# Nanobody replacements against a rubrerythrin diiron-binding domain-containing protein

The target is a rubrerythrin diiron-binding domain-containing protein from Nitrososphaerota.

Target sequence, possibly one domain of the protein: MTETATTKQSGLLEDSTFNIISQLEKKADFLYSSVEKYMRDAEKDNKPELAKLWSTIKEDEQKHLQMLREELVREAKQDILK

Starting nanobody, numbered sequentially along the chain: QVQLVETGGGLVQPGGSLRLSCTASGFSFNLYTMNWVRQAPGKGLEWLSLILFDGSLKSYADSVKGRFTISRDNAKNTLYLQMNSLQPDDTAVYFCARFNHDGGGRSKPGRFHWGQGTQVTVSS

Co-folded model of the target and the binder:
């Protein structure tokens, strides 16, 4: 990486916008790759209350993902996403 | 290993069009927001566009809004950039980029995984 000290007005995303995107990706990964497996593992180990806990966490994370998506939409519409 | 390979660059006359592709491997493409960035000769990186992991949101830098269209095909692990009305200022190496989930790396290199890029030259 040669010169990176440029004070470009346009460029990589602001840290706060990056943080929204990062959390969206982490939550999507959990919801699509992990949580169903975790519920199955809890059932297999005869821990139905843990399986229920994972189900509750899944629903909460779906809400959080939607909240962050809506915030990213607001940034895009207000030309803040830059 | 995470790999991103950009193709479709080339030489084009002002006003022309090109379609760039980025083929992804080594990660679950459908779970990641994808970006296009470019670097013109002697300049820093310029963010151009992003598309959410499921395609439900697209955003563009003012410099390309209305001329460029980002899209993705998650079944083919491929990201696209349709570039229309190209001008000499659009001459650059174009990269597709995936954000680094950990974000906790040491610096800016830890924020993106990048391809090698594809050269776009708009001759005046």
């Amino acid at each position: 990486m040669t010169e990176t000290a440029t004070t470009k007005q346009s460029g990589l995303l602001e840290d706060s916008t990056f943080n929204i995107i990062s959390q969206l990706e982490k939550k999507a990964d959990f919801l699509y790759s992990s949580v169903e497996k975790y519920m199955r593992d809890a059932e297999k180990d005869n821990k139905p209350e843990l399986a229920k806990l994972w189900s509750t966490i899944k629903e909460d994370e779906q809400k959080h993902l939607q909240m962050l998506r809506e915030e990213l939409v607001r940034e895009a519409k207000q030309d803040i996403l830059k | 290993q995470v790999q991103l390979v950009e193709t479709g660059g080339g030489l084009v006359q002002p006003g022309g069009s090109l379609r760039l592709s980025c083929t992804a491997s080594g990660f679950s493409f459908n779970l990641y927001t994808m970006n296009w960035v470019r670097q013109a000769p002697g300049k820093g990186l310029e963010w151009l566009s992003l598309i959410l992991f499921d395609g439900s949101l697209k955003s563009y830098a003012d410099s390309v809004k209305g001329r460029f269209t980002i899209s993705r095909d998650n079944a083919k692990n491929t990201l696209y950039l349709q570039m229309n009305s190209l001008q000499p200022d659009d001459t650059a190496v174009y990269f597709c980029a995936r954000f680094n989930h950990d974000g906790g790396g040491r610096s800016k290199p830890g924020r993106f995984h990048w391809g090698q890029g594809t050269q776009v030259t708009v001759s005046s």

Every structure and binding outcome described here is computed, and none has been measured.

## Y32F, L57I and S59K

What do Y32F in the binder's CDR1 loop and L57I and S59K in CDR2 do to the starting design?

Prediction: The variant comes out about level with the starting design, which remains the parent, the best design so far. Neither has a reliably modelled position on the target, so there are no contacts to interpret.

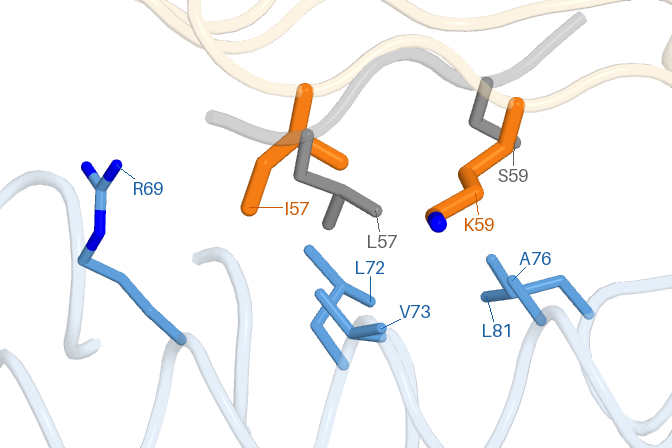
L57I and S59K, with old side chains in gray, new ones in orange, and target residues including Leu72, Val73 and Leu81 in blue. Each close-up shows one of several predicted models, with close polar atoms joined by dashes; the description keeps to bonds found in a majority of the models.

## L52V, F99L and R111Y

How does the binder fare with L52V in CDR2 and F99L and R111Y in CDR3?

Prediction: It roughly ties with the parent, which stays. Shrinking two hydrophobic side chains and removing a positive charge still leaves the docking uncertain.

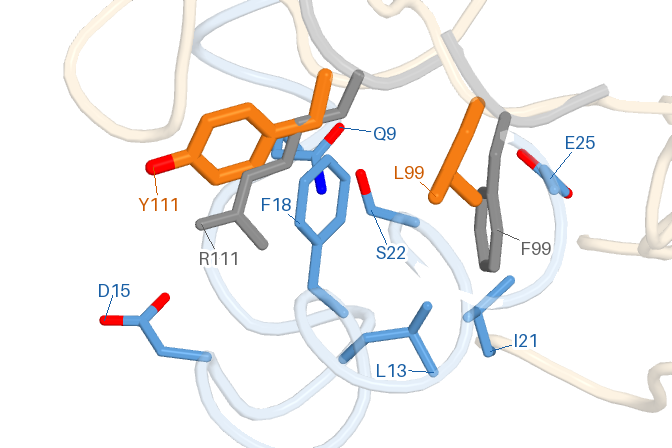
F99L and R111Y are shown with target residues including Asp15, Phe18 and Ile21.

## L52D, H101R and D102W

What follows when L52D in CDR2 and H101R and D102W in CDR3 redistribute charge?

Prediction: This variant comes out behind and is dropped. With no dependable complex before or after, contacts cannot explain the loss.

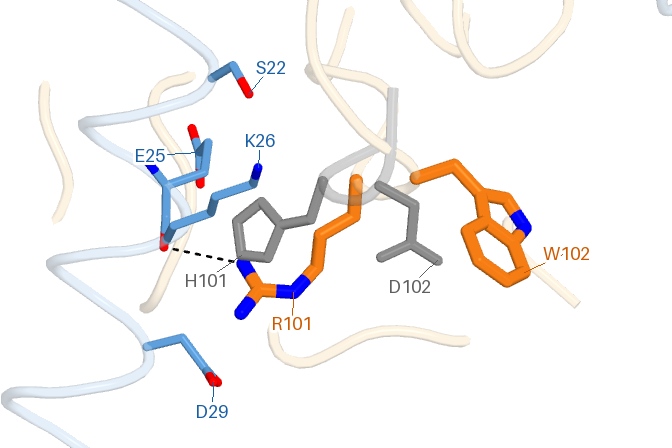
H101R and D102W appear with target Ser22, Glu25, Lys26 and Asp29.

## F99L

What does F99L do by itself?

Prediction: It comes out ahead and becomes the parent. The binder now takes a well-defined position, with its CDR3 Leu99 against Phe18, Ile21 and Ser22 on a target helix. Leucine probably fits this largely hydrophobic patch more easily than a rigid aromatic ring does. The same replacement brings no gain alongside L52V and R111Y, suggesting that one or both offset it.

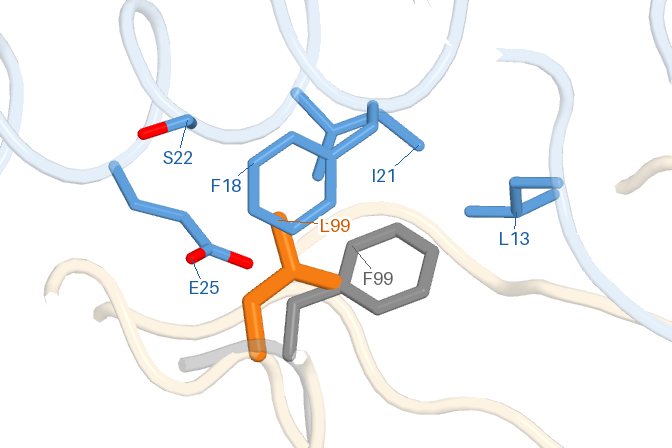
F99L is drawn with target Leu13, Phe18, Ile21, Ser22 and Glu25.

## L99G

What if L99G removes that side chain altogether?

Prediction: Glycine comes out behind, so leucine stays. The modelled binder no longer settles reliably on the target. Smaller is not simply better here: position 99 seems to need enough nonpolar surface to cover target Phe18 and Ile21, and glycine may also loosen the loop.

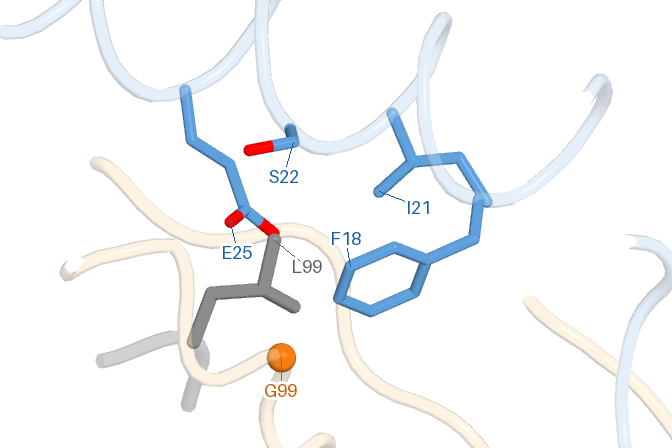
L99G is shown with target Phe18, Ile21, Ser22 and Glu25.

## T33N, F53K, H101Y and R111Y

How do T33N, F53K, H101Y and R111Y, spread over all three CDRs, compare with the parent?

Prediction: The result is about even, and the parent is kept. The binder docks differently. Its Thr33 meets target Ile21 and Glu25 in the parent, whereas Asn33 hydrogen-bonds to target Asp29, which also forms a salt bridge with the new Lys53. Binder Tyr101 keeps histidine's hydrogen bond to target Glu25, while position 111 leaves target Asp15 and Phe18 for Ser10 and Leu12. The new contacts may merely compensate for the old.

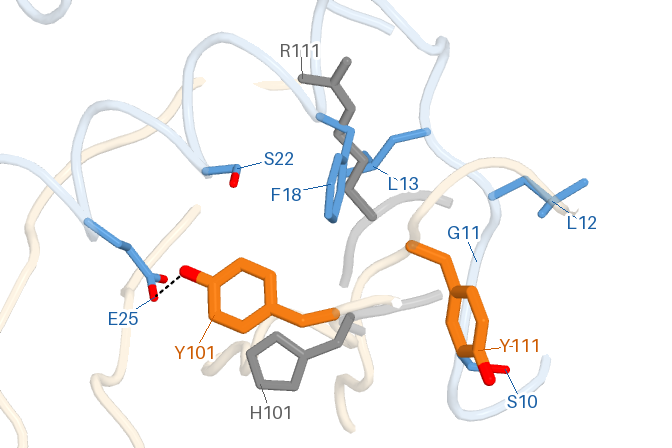
H101Y and R111Y are shown with target residues including Leu12, Phe18 and Glu25, with the old binder laid onto the new pose.

## L52F, D54P and F112M

What is the effect of L52F and D54P in CDR2 with F112M in CDR3?

Prediction: The combination comes out behind the parent. Binder position 52 trades target Arg69 for Ile21, Leu24 and Leu72, and position 54 makes no lasting contact in either form. Binder Met112 keeps target Leu13 but loses Leu12, as does framework Val37. Uncovering that target leucine may outweigh the extra hydrophobic contact in CDR2, although proline could also strain the loop.

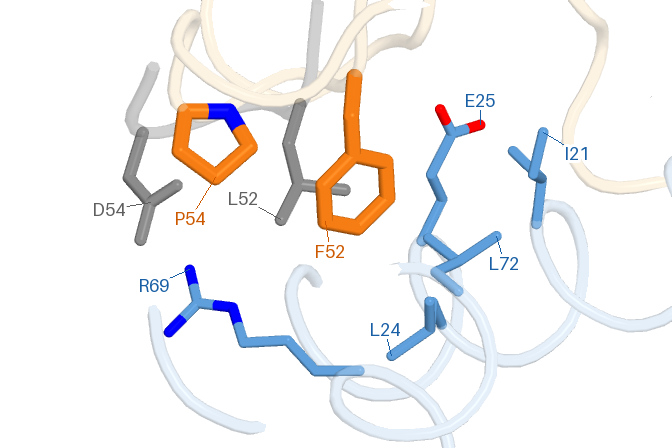
L52F and D54P appear with target residues including Leu24, Arg69 and Leu72.

## L52R, S56Y, S59W and P109L

What happens with larger side chains from L52R, S56Y and S59W in CDR2 and P109L in CDR3?

Prediction: The variant comes out far behind, with no trustworthy docking. In the parent, binder Leu52 lies against target Arg69, binder Ser56 grazes it, and binder Ser59 and Pro109 meet target Leu81 and Leu12, respectively. Placing one arginine beside another could cause repulsion, and the added bulk could crowd the interface, but neither cause is isolated.

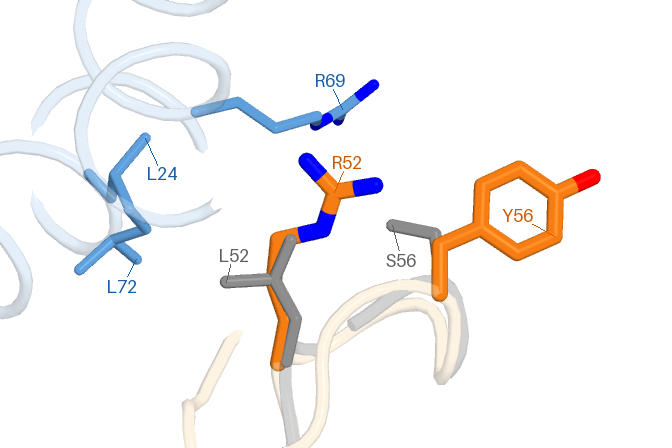
L52R and S56Y are shown with target Leu24, Arg69 and Leu72, with the variant laid onto the parent's pose.

## T33A, L57V and P109A

Where does trimming a side chain in each CDR, through T33A, L57V and P109A, leave the design?

Prediction: It comes out far ahead, and all three replacements carry forward. Binder Ala33 gives up threonine's contact with target Ile21 but keeps the hydrogen bond to Glu25, which uses the binder's backbone. Binder Val57 still rests on target Leu72 and Val73, while Ala109 only brushes target Leu12.

Elsewhere, binder Leu50 now reaches target Ile21 and Leu81, and framework Trp47 meets target Lys82, though binder His101 loses its hydrogen bond to target Ser22. Smaller side chains may let their neighbours seat more closely. The credit belongs to the set.

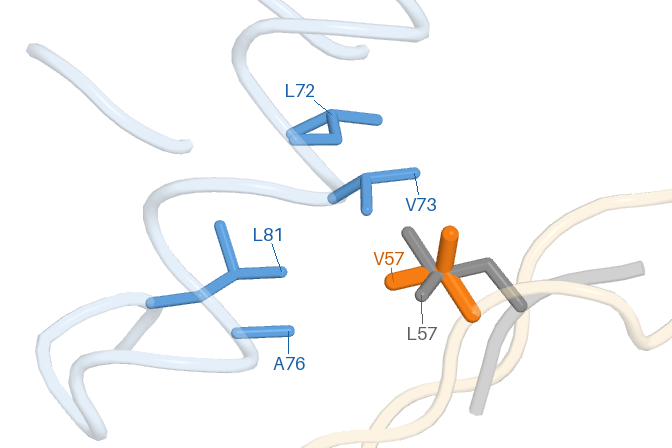
L57V is drawn with target Leu72, Val73, Ala76 and Leu81.

## S56W, L99I and R111H

How does this parent respond to S56W, L99I and R111H?

Prediction: Little changes, so the parent stands. Binder Ile99 covers target Phe18, Ile21 and Ser22 much as leucine does. Binder Trp56 loses serine's hydrogen bond to target Arg69, and His111 loses arginine's salt bridge to target Asp15. Binder Lys108 pairs with that aspartate instead, possibly cushioning the loss.

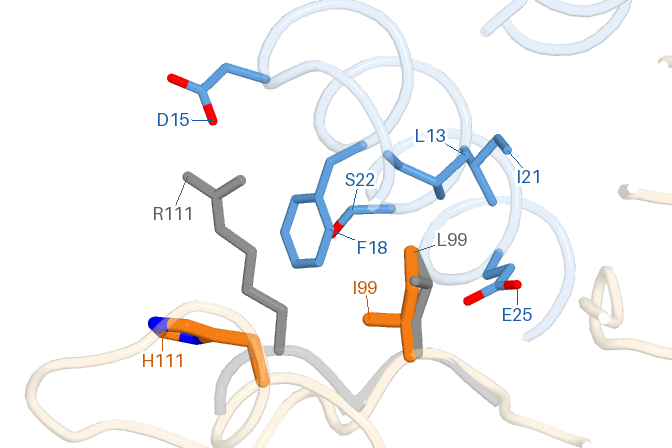
L99I and R111H appear with target residues including Asp15, Phe18 and Ile21.

## Y32N, L99I and R111V

What about L99I combined with Y32N and R111V?

Prediction: The two designs finish about level, and the parent is retained. Binder Asn32 and Val111 only skim target Glu25 and Phe18, respectively, and the salt bridge from position 111 disappears. New contacts from binder Phe53 to target Leu24 and binder Phe112 to target Phe18 may compensate. Isoleucine again looks acceptable at 99.

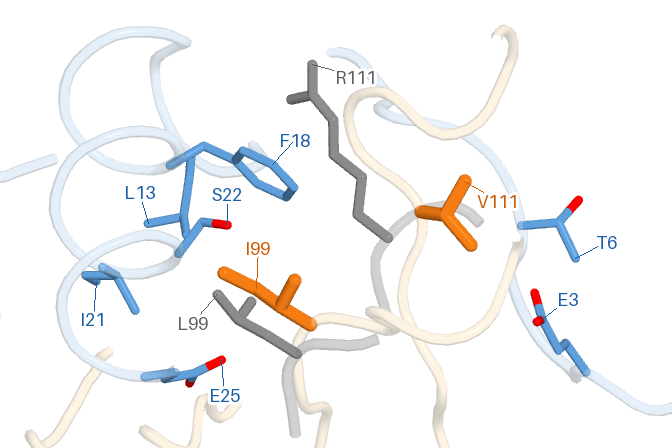
L99I and R111V are shown with target residues including Phe18, Ile21 and Ser22.

## L31F, Y32H, S59G and R111Y

What comes of L31F and Y32H in CDR1, together with S59G and R111Y?

Prediction: This set comes out behind. Binder Phe31 keeps leucine's contact with target Tyr32, and binder His32 adds a hydrogen bond to target Glu25. Binder Tyr111 offers target Asp15 a hydrogen bond in place of a salt bridge. Binder Gly59 loses serine's hydrogen bond to the backbone of target Leu81, while binder Leu50 and Tyr60 lose contacts with target Leu81 and Lys82. A looser hold on the target's C-terminal tail is a plausible cost.

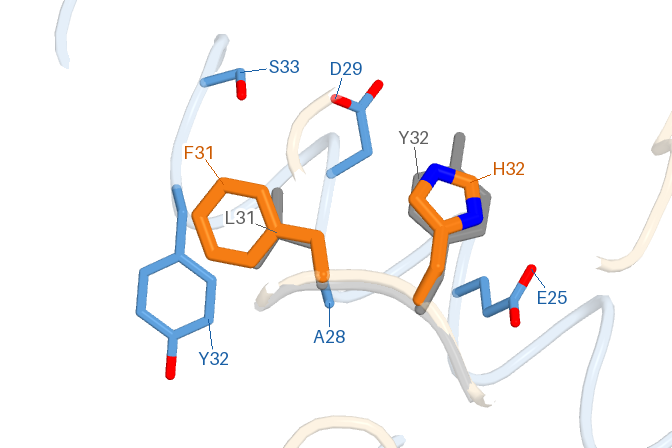
L31F and Y32H are drawn with target residues including Glu25, Asp29 and Tyr32.

## L31A, L99F and A109G

How does L99F, restoring the original ring, fare alongside L31A and A109G?

Prediction: The variant comes out behind and is set aside. Binder Ala31 shifts from target Tyr32 to Asp29, and binder Gly109 exchanges a faint contact with target Leu12 for one with Gln9. Binder Phe99 does reach target Phe18 and Ile21, adding Leu13 and losing Ser22. The outcome agrees with the earlier preference for leucine, though the other replacements may contribute.

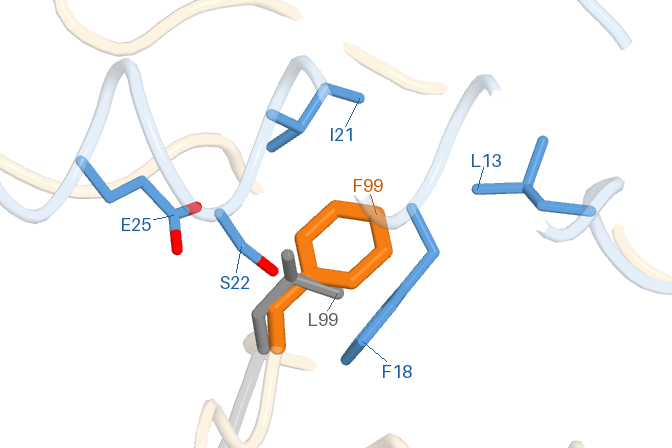
L99F appears with target Leu13, Phe18, Ile21, Ser22 and Glu25.

## L31F, Y32M, S56D and R111F

What results when L31F and Y32M accompany the charge changes S56D and R111F?

Prediction: Together they come out far behind. Binder positions 31 and 32 keep their partners, and binder Asp56 turns a hydrogen bond with target Arg69 into a salt bridge. However, binder Phe111 loses target Asp15 and scarcely reaches Phe18. Binder Trp47 and Lys108 also lose hydrogen bonds to the backbone of target Gly11 and Leu13. The new charge pair apparently cannot make up for disturbing this target loop.

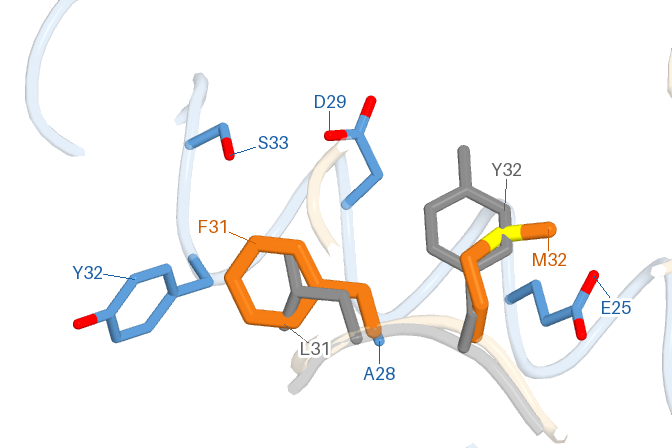
L31F and Y32M are shown with target residues including Glu25, Ala28 and Tyr32.

## S28T, F53L, S107P and F112Y

How do S28T in CDR1, F53L in CDR2, and S107P and F112Y in CDR3 perform?

Prediction: They come out ahead, and all four enter the new parent. Binder Tyr112 preserves the ring's contacts with target Leu12 and Leu13 and adds a hydrogen bond to the Leu13 backbone, presumably through its hydroxyl. Binder Leu53 lightly touches target Leu24, Glu25 and Ala28, where phenylalanine has no stable contact.

Binder Leu31 gains target Ala28 and Asp29, and binder Leu52 gains target Leu24, while Leu99 draws back from target Ser22 and Glu25. Binder Thr28 and Pro107 have no consistent partner. Tyrosine is an appealing explanation, but no variant tests it alone.

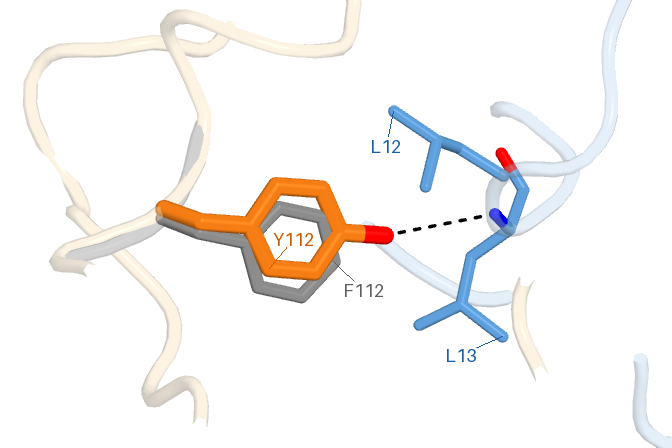
F112Y is drawn with target Leu12 and Leu13.

## L50T, V57W and L99M

What happens when L50T, V57W and L99M alter the binder's aliphatic contacts?

Prediction: The design comes out far behind the parent. Binder Leu50 rests on target Ile21 and Leu81, whereas the smaller, more polar threonine only grazes Leu13 and Ile21. Binder Trp57 moves from target Val73 to Leu72 and Leu81, and neighbouring Ser56 loses its hydrogen bond to target Arg69. Binder Met99 retains target Phe18 and Ile21, so the CDR2 replacements seem the likelier cause.

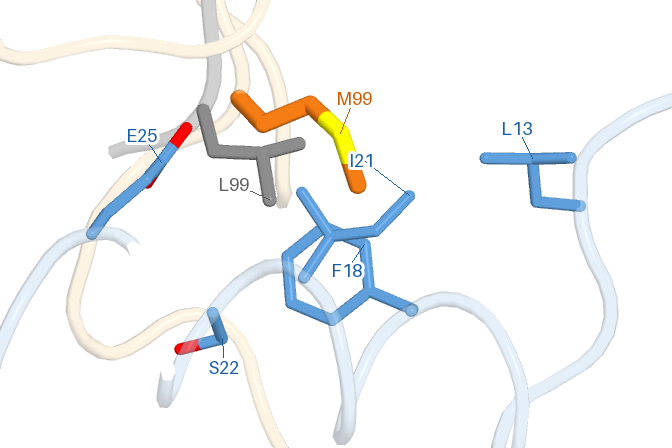
L99M appears with target residues including Leu13, Phe18 and Ile21.

## L53M, R111F and Y112M

Where do L53M, R111F and Y112M place the binder?

Prediction: It comes out behind. Binder Met53 sits more fully against target Leu24 and Glu25, but Phe111, while keeping target Phe18, cannot pair with Asp15. Binder Met112 loses both target Leu12 and the hydrogen bond to Leu13, and binder Val37 and Lys108 also lose their packing against that Leu12. Both variants with Met112 uncover this leucine, suggesting that a ring suits the position better.

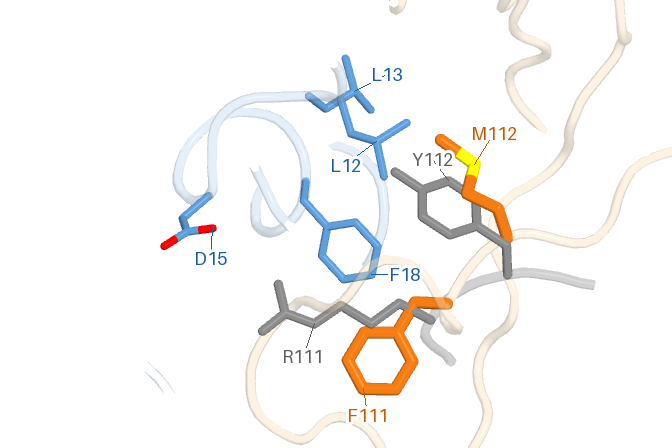
Y112M and R111F are shown with target Leu12, Leu13, Asp15 and Phe18.

## L52F, L53M and N100K

What do L52F and L53M in CDR2 do with N100K in CDR3?

Prediction: The comparison is roughly a draw, and the parent stays. Binder Phe52 keeps target Leu24 and Leu72 and adds Arg69, while Met53 settles against target Glu25 and Ala28. Binder position 100 only brushes target Phe18 either way. Losses elsewhere, including binder Val57's contact with target Val73, may cancel the gains.

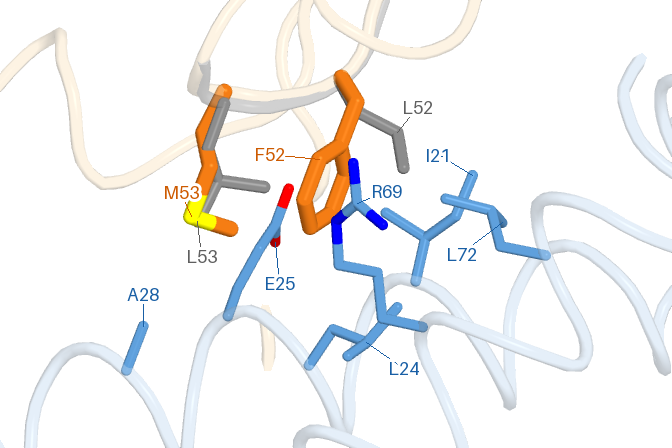
L52F and L53M are drawn with target residues including Leu24, Glu25, Arg69 and Leu72.

## V57R, G104F and K108V

How does V57R in CDR2 fare with G104F and K108V in CDR3?

Prediction: This variant comes out far behind, and its placement on the target becomes uncertain. Arginine brings charge to where binder Val57 meets hydrophobic target Val73. Valine removes the long side chain of binder Lys108, a residue that lies on target Leu12 and hydrogen-bonds to the Leu13 backbone. Phenylalanine adds bulk where binder Gly104 skims target Phe18. Any of these could be responsible.

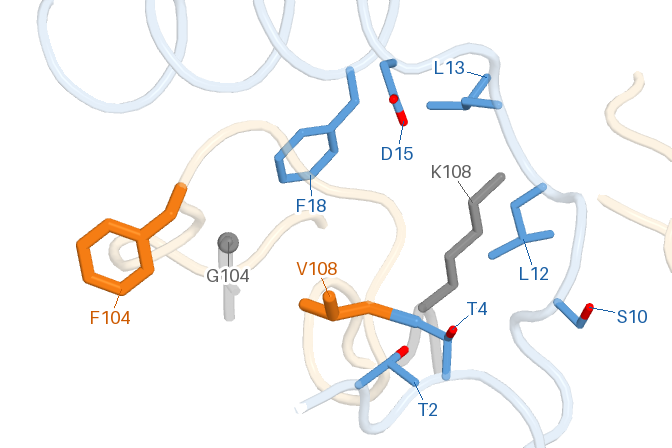
K108V and G104F appear with target residues including Leu12, Leu13, Asp15 and Phe18.

## The resulting design

The best design overall carries S28T, T33A, F53L, L57V, F99L, S107P, P109A and F112Y. It comes out far ahead of the start in the prediction, with a confidently modelled interface.

Final sequence: QVQLVETGGGLVQPGGSLRLSCTASGFTFNLYAMNWVRQAPGKGLEWLSLILLDGSVKSYADSVKGRFTISRDNAKNTLYLQMNSLQPDDTAVYFCARLNHDGGGRPKAGRYHWGQGTQVTVSS

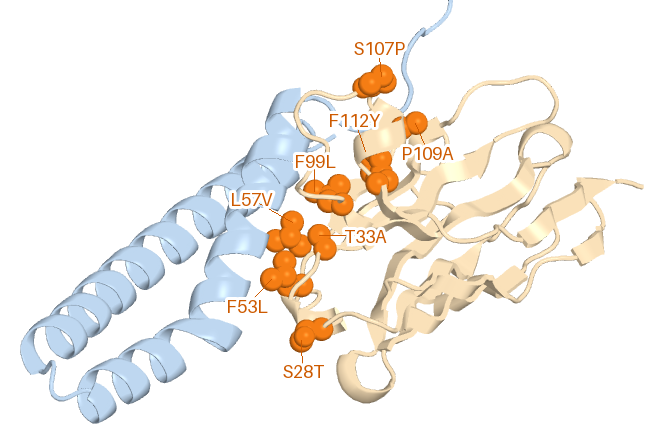
The whole final complex is shown with the target pale blue, the binder pale orange, and side chains that differ from the start as orange spheres.

## What this target wants from a binder

The predictions favor a medium-sized aliphatic side chain at binder position 99, against target Phe18 and Ile21. This is the best-isolated lesson: leucine beats phenylalanine and glycine in single replacements, and isoleucine appears tolerated in combinations. Along the same helix, target Glu25 takes hydrogen bonds from binder His101 and the Ala33 backbone.

At the target loop around Leu12 and Leu13, they favor hydrophobic cover with hydrogen bonds to the backbone. Framework Val37, Leu45, Trp47 and Trp114 surround target Leu12, joined by binder Lys108 and an aromatic residue at 112, tyrosine in the best design. Binder Arg111 pairs with target Asp15, though some variants replace it without a net loss.

In CDR2, they favor compact hydrophobic residues, with Leu50 against target Ile21 and Leu81 and Val57 against target Val73. Position 52 accommodates leucine or possibly phenylalanine against target Leu24 and Leu72. The binder's small, polar Ser56 and Ser59 hydrogen-bond to target Arg69 and the Leu81 backbone.

The combined replacements argue, less directly, against arginine at binder positions 52 or 57, tryptophan at 57 or 59, threonine at 50, and methionine at 112. An added salt bridge or a larger side chain does not ensure better predicted binding, especially when existing contacts with the target's loop or tail are lost.